The target is a phage ABA sandwich domain-containing protein from Pricia sp.

Target sequence: MDELNKKLAIWRFPTCEVEHFDYDNGEIRLSNRALTVPDDAFEDGIAPHFWSVGVFTQSLDACDKWLMPKLGSIVLWKAKLWAVDVSKDSPIYHAAADTLSLAFCLAVEKLIDGSK

Starting minibinder sequence: SNAALPGLSVKDPDVLTDHLRSIARKYLPGGEFTIRAIPRSDSELTIYISFHNDDRKAWSAIFREIAELGYPAALDVNRKYIEVTIVDDDDLN

This is the structural model for those sequences.
Amino acid sequence: MDELNKKLAIWRFPTCEVEHFDYDNGEIRLSNRALTVPDDAFEDGIAPHFWSVGVFTQSLDACDKWLMPKLGSIVLWKAKLWAVDVSKDSPIYHAAADTLSLAFCLAVEKLIDGSK
Amino acid sequence: SNAALPGLSVKDPDVLTDHLRSIARKYLPGGEFTIRAIPRSDSELTIYISFHNDDRKAWSAIFREIAELGYPAALDVNRKYIEVTIVDDDDLN
């Protein structure tokens, strides 16, 4: 799960580095490489030099706060597994998993890989 | 009933609609949604819960509760609705 969470974090914050994973507190520690990193998710429009986000694969709240706003279409449902379709523009990417947060993360990973 | 899904009959849309409304009001007590039941056929009923706010966290919670009860449901986050589709089991064969 480190690689999936790292990929999602770097996709959302492309000018930042992942410092470490704190799974006991459910946090990903991030740092900026530049002096000023504009980001509309922060009150003053600038990402701090260090901060934390929730572990995406464990928290739908973290996915909703940081990832969902960067997508154009999100459809969730449940069959045998939780299932997610996501898109940014045209291609829809699908994944399924035992939890909704993991299904969402896997779908976004496919979007990231397919957008390259 | 001993079945997990009360109001599964396409002939009882008011029972299902009332159940879904109670779930939605649990997370959106201000009632910022509408519910519409659309009979598709004698054997298929579709219910839409359309949201009139931007509280995606509440939408996801409502969807998860509906889905965990076993209702065939989907949440379209961009279009702001949950769709529940009921097909009468007698007509599936």

All structures and binding outcomes described here are computed, not measured.

## Mutant 1

If K57H, F63I, A74P and L75F are made in the starting design, the first incumbent, predicted binding is severely compromised. In the incumbent, binder Lys57 forms a salt bridge with target Asp61, and binder Phe63 nestles among target Leu76, Trp77, Trp82 and Leu100. Binder Leu75 pairs backbone to backbone with target Leu76. Proline next to this strand pairing may distort it, but the mutant has no reliable modelled placement to show the cause, and it is dropped.

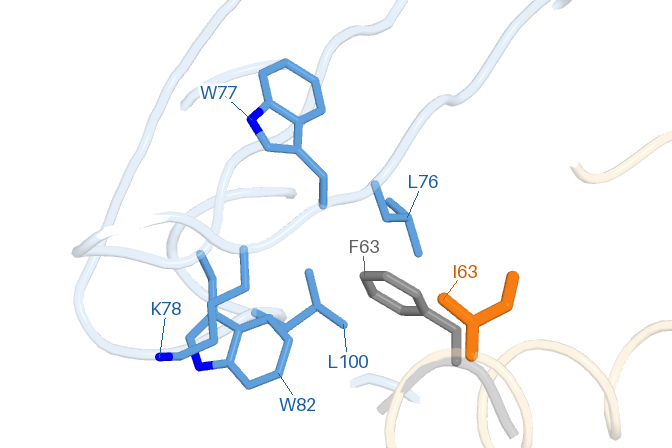
F63I, overlaid on the incumbent's pose, with the old side chain gray, the new one orange, and target Leu76, Trp77, Lys78, Trp82 and Leu100 blue. Dashes in these pictures mark polar contacts in a single prediction; the discussion ignores those that don't recur across predictions.

## Mutant 2

The E83R variant is predicted to bind about as well as the incumbent, which stays. Neither residue at this binder strand position steadily touches the target. The salt bridge from binder Lys57 to target Asp61 disappears at no evident cost, suggesting that it is dispensable.

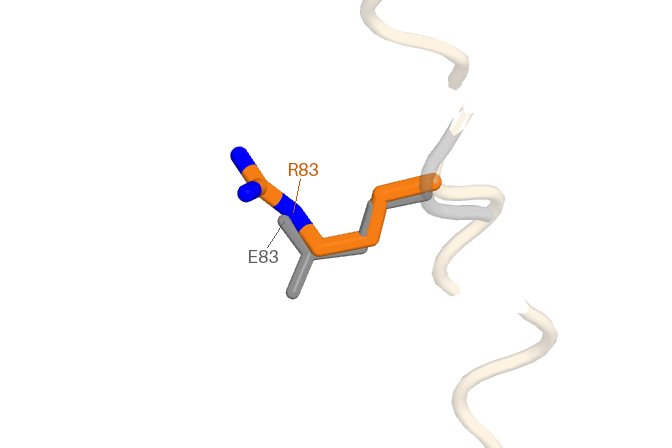
E83R, with no target residue close enough to draw.

## Mutant 3

When R36E, E68A, A74R and N78D are introduced, predicted binding declines. Binder position 36 makes no steady contact, and loop position 78 touches target Ser73 before and after. Binder Ala68 gives up the glutamate's contact with target Trp82, while binder Arg74 gains packing against target Val75 and Trp77. Target Asp61 switches salt-bridge partners from binder Lys57 to Arg64. These mixed changes single out no cause, and none is kept.

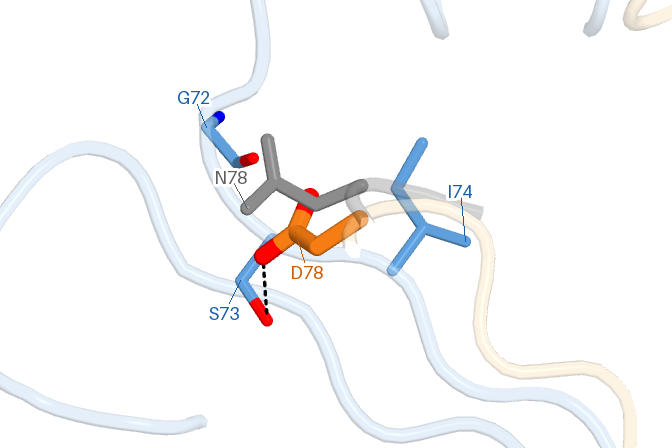
N78D beside target Gly72, Ser73 and Ile74.

## Mutant 4

With R56L on the binder, predicted binding is down relative to the incumbent. Arg56, in the binder's second helix, forms a salt bridge with target Asp64 and hydrogen-bonds to its backbone. Leucine can do neither and lies against target Met68 and Pro69 instead. Nonpolar packing apparently fails to repay the lost polar contacts, so the arginine stays.

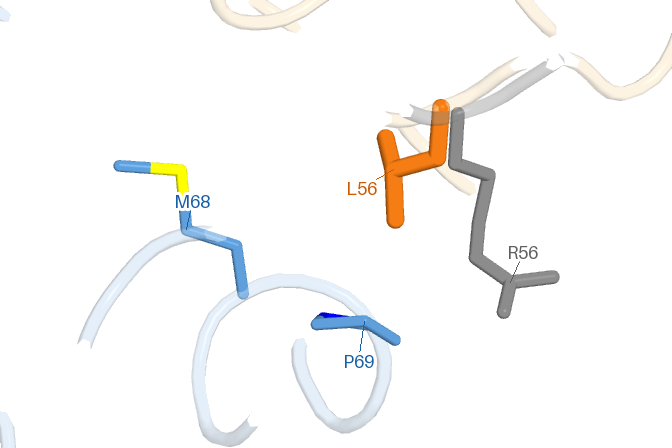
R56L near target Met68 and Pro69, with the incumbent overlaid on the new pose.

## Mutant 5

The replacements R56I, A74D, L75Y and V77T greatly reduce predicted affinity and are discarded. No dependable complex emerges, so the new contacts are unknown. Isoleucine cannot keep the salt bridge to target Asp64, and threonine puts a hydroxyl where binder Val77 meets the nonpolar target Ile74. Either could contribute.

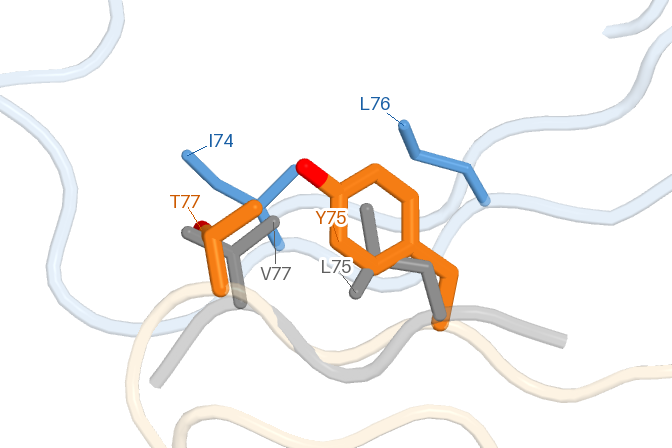
L75Y and V77T, overlaid on the incumbent's pose, with target Ile74 and Leu76.

## Mutant 6

If F63Q, A67G, A74P and N78Q are made, binding is expected to be far weaker, and the incumbent stands. The mutant's position on the target is uncertain. Binder Phe63 and Ala67 both ordinarily touch target Trp82, and their replacements offer it less nonpolar surface. Glycine may also loosen the helix, and proline the strand.

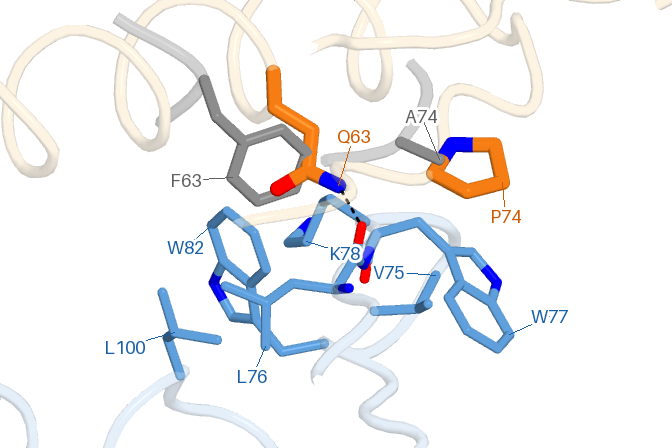
F63Q and A74P with target Val75, Leu76, Trp77, Lys78, Trp82 and Leu100.

## Mutant 7

The variant carrying P6R and S50D is computed to be roughly as good a binder as the incumbent. These positions, in a binder loop and strand respectively, make no lasting target contact before or after. Neither replacement is retained.

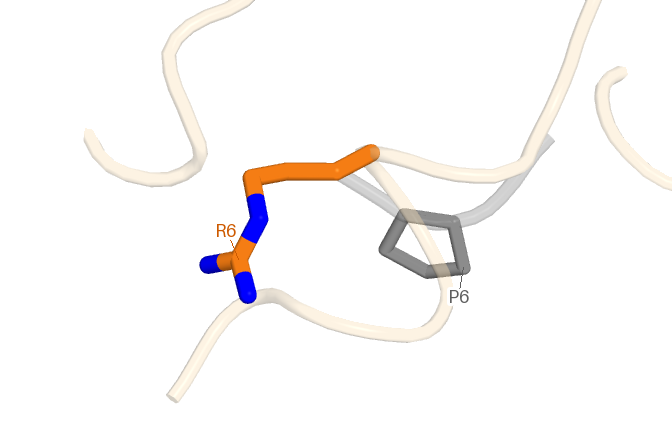
P6R, with the incumbent overlaid on the new pose and no target residue near enough to draw.

## Mutant 8

When V77A is introduced, predicted binding falls steeply. Val77, in a binder loop, both packs against target Ile74 and shares a backbone hydrogen bond with it, whereas alanine only grazes it. Binder Arg56 also loses its hydrogen bond and salt bridge to target Asp64. A branched nonpolar side chain here probably helps seat the wider interface, and valine stays.

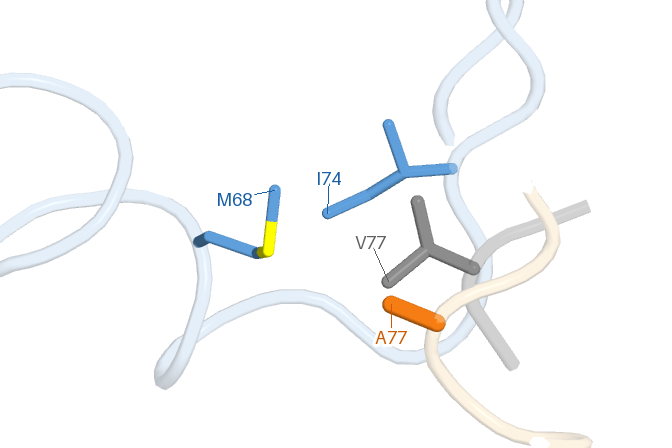
V77A with target Met68 and Ile74.

## Mutant 9

With P72D on the binder, predicted binding is up, and this mutant becomes the incumbent. Neither proline nor aspartate at this loop position steadily touches the target, so the contacts do not explain the gain.

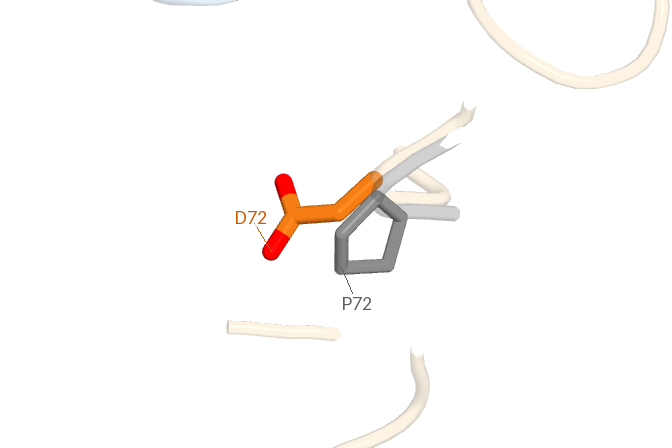
P72D, with no target residue within drawing distance.

## Mutant 10

The replacements K57R, F63S, V77Y and N78W sharply lower predicted affinity and are rejected. The mutant cannot be placed with confidence. Serine removes the ring of binder Phe63 from its hydrophobic site. The large aromatics may also crowd the loop where binder Asn78, in the incumbent, hydrogen-bonds to the backbone of target Gly72 and Ile74.

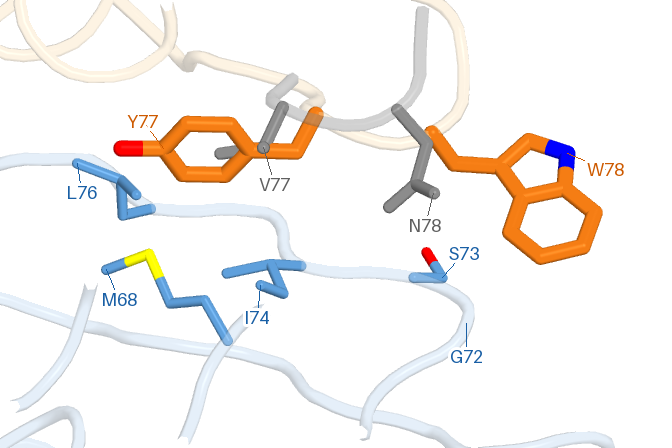
N78W and V77Y with target Met68, Gly72, Ser73, Ile74 and Leu76.

## Mutant 11

If F63Y and L75Y are made, binding is expected to weaken, so the incumbent remains. Binder Tyr75 preserves the leucine's contacts with target Leu76. Binder Tyr63 gains a hydrogen bond to the backbone of target Lys78 but loses target Trp77 and Leu100, and binder Arg64 leaves target Trp82. The hydroxyl may pull the ring from its nonpolar seat, although F63Y is not tested alone.

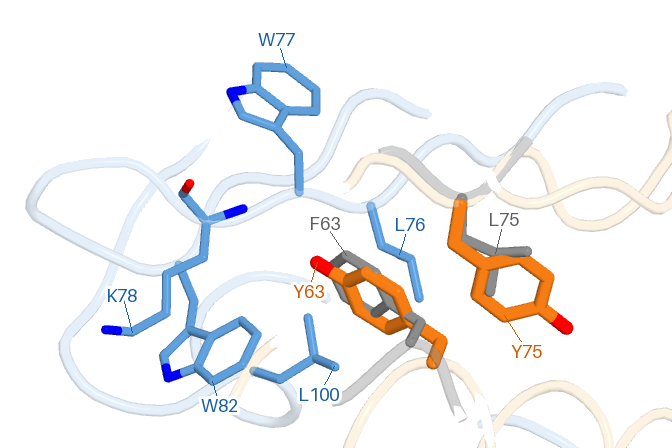
F63Y and L75Y with target Leu76, Trp77, Lys78, Trp82 and Leu100.

## Mutant 12

The variant carrying K57Y and S60Y is predicted to bind better than the incumbent and succeeds it. Binder Ser60, in the second helix, scarcely reaches the target. Tyrosine there lies against target Leu60, Asp64, Met68 and Leu76 and hydrogen-bonds to that aspartate. Binder Tyr57 touches target Asp61 without the former salt bridge. Filling the space at binder position 60 plausibly helps, but the two effects are not separated.

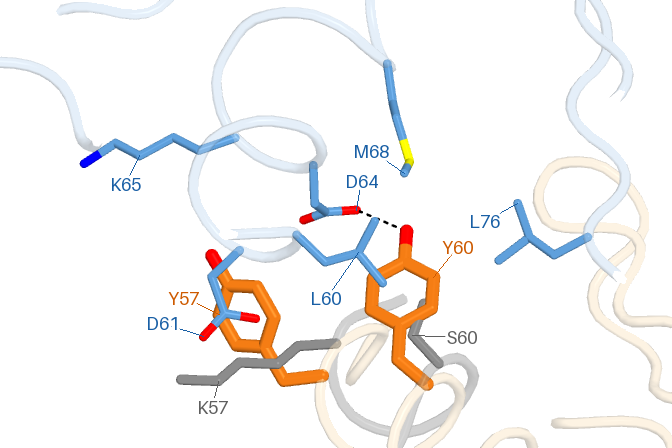
S60Y and K57Y with target Leu60, Asp61, Asp64, Lys65, Met68 and Leu76.

## Mutant 13

When Y60L, A74S, L75I and V77S are introduced, predicted binding drops far below that of the incumbent, which stays. Binder Leu60 loses the tyrosine's hydrogen bond to target Asp64 and its reach to target Leu76. Binder Ser74 touches target Trp77, and binder Ile75 maintains the strand pairing. Binder Ser77 still hydrogen-bonds to target Ile74 but no longer packs against it or target Leu76. Given V77A, this lost packing is a likely contributor.

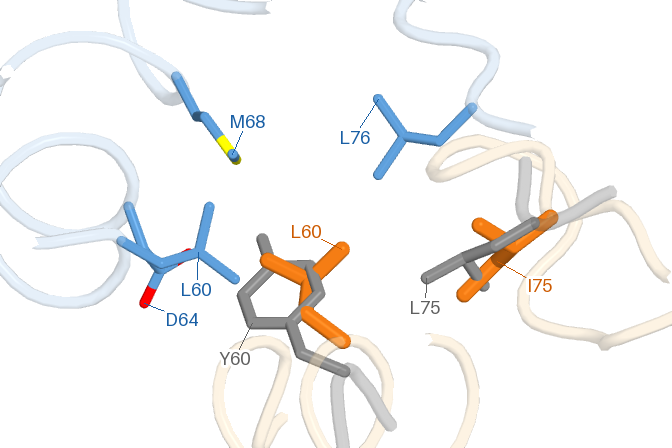
Y60L and L75I with target Leu60, Asp64, Met68 and Leu76.

## Mutant 14

With L75F and V77I on the binder, predicted binding is essentially flat, and the incumbent is kept. Both positions retain their backbone hydrogen bonds and packing, and binder Ile77 additionally reaches target Met68. These somewhat larger nonpolar residues seem tolerated, so L75F alone is unlikely to explain mutant 1.

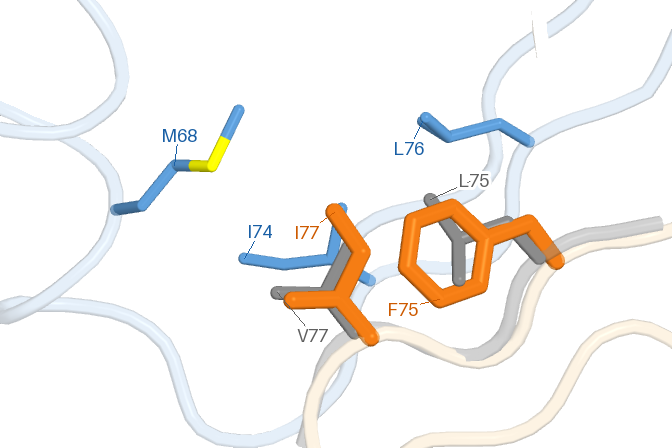
V77I and L75F with target Met68, Ile74 and Leu76.

## Mutant 15

The replacements Y57R and Y60S compromise predicted affinity and are not adopted. Binder position 57 shifts its contact from target Asp61 to Asp64. Binder Ser60 merely brushes target Leu60 and Met68, and binder Val77 loses target Leu76. The result fits a benefit from tyrosine at binder position 60, again without isolating it.

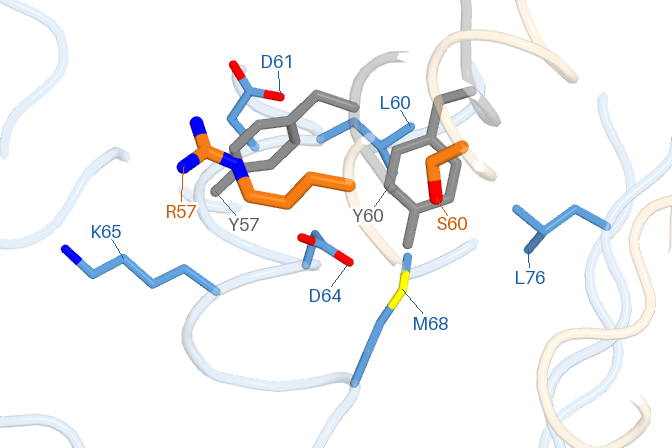
Y60S and Y57R with target Leu60, Asp61, Asp64, Lys65, Met68 and Leu76.

## Mutant 16

If V77I is made alone, binding is expected to be about unchanged, and the incumbent stays. Binder Ile77 keeps the packing and backbone hydrogen bond with target Ile74, though not the contact with target Leu76. Target Met68 trades contact with binder Tyr60 for binder Arg56. Isoleucine appears to serve much as valine does.

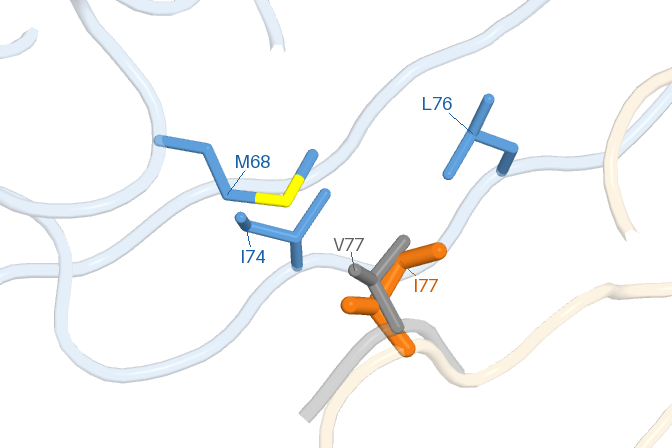
V77I with target Met68, Ile74 and Leu76.

## Mutant 17

The variant carrying R56N, Y57R, V77I and N78H is predicted to be a better binder and becomes the incumbent. Binder Asn56 exchanges the salt bridge to target Asp64 for a hydrogen bond, while binder Arg57 forms a salt bridge with target Asp61. Binder Ile77 packs against target Met68, Ile74 and Leu76. Where binder Asn78 hydrogen-bonds to the backbone of target Gly72, histidine bonds to that of target Leu71 and rests against target Met68, Gly72, Ser73 and Ile74. Since V77I alone is neutral, the gain probably involves the other replacements, whose shares are unresolved.

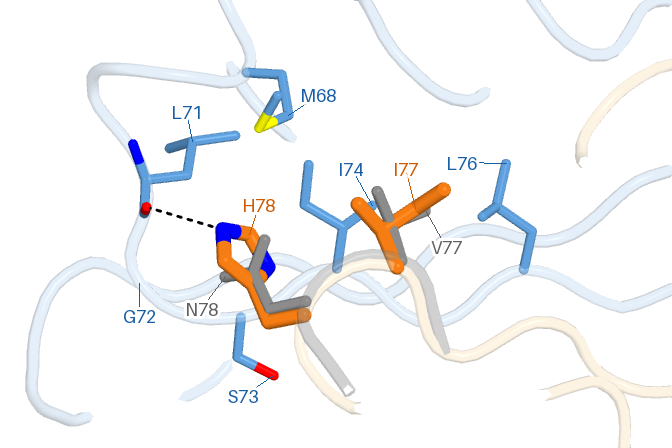
N78H and V77I with target Met68, Leu71, Gly72, Ser73, Ile74 and Leu76.

## Final design

Mutant 17 is the best design overall and is predicted to bind far better than the start. It carries R56N, K57R, S60Y, P72D, V77I and N78H.

Final sequence: SNAALPGLSVKDPDVLTDHLRSIARKYLPGGEFTIRAIPRSDSELTIYISFHNDDNRAWYAIFREIAELGYDAALDIHRKYIEVTIVDDDDLN

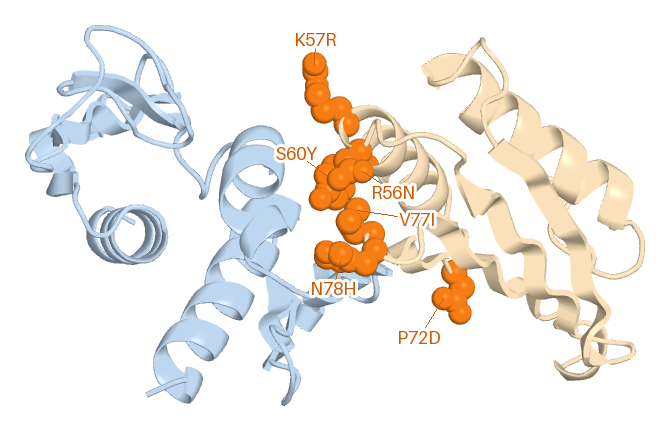
The final complex, with the target pale blue, the binder pale orange, and side chains that differ from the start as orange spheres.

The predictions favor a binder that pairs its backbone with target Ile74 and Leu76 and lays a helix over the neighboring surface. Along the paired segment, they favor leucine at binder position 75, with phenylalanine apparently tolerated, and valine or isoleucine at 77. Histidine at 78 fits the best design. On the binder helix, they favor Phe63 against target Leu76, Trp77, Trp82 and Leu100, and binder Tyr60, which combines nonpolar packing with a hydrogen bond to target Asp64. Binder Arg64, Ala67 and Glu68 cover target Trp82.

Binder position 56 appears to need a polar partner for target Asp64, such as arginine or asparagine, whereas a salt bridge from 57 to target Asp61 seems optional. Aspartate is favored over proline at binder position 72 for no visible reason. The predictions disfavor alanine at binder position 77 and leucine at 56, each tested alone. On the weaker evidence of combined replacements, they also disfavor giving up binder Phe63 or Tyr60, or placing proline at binder position 74 beside the strand pairing.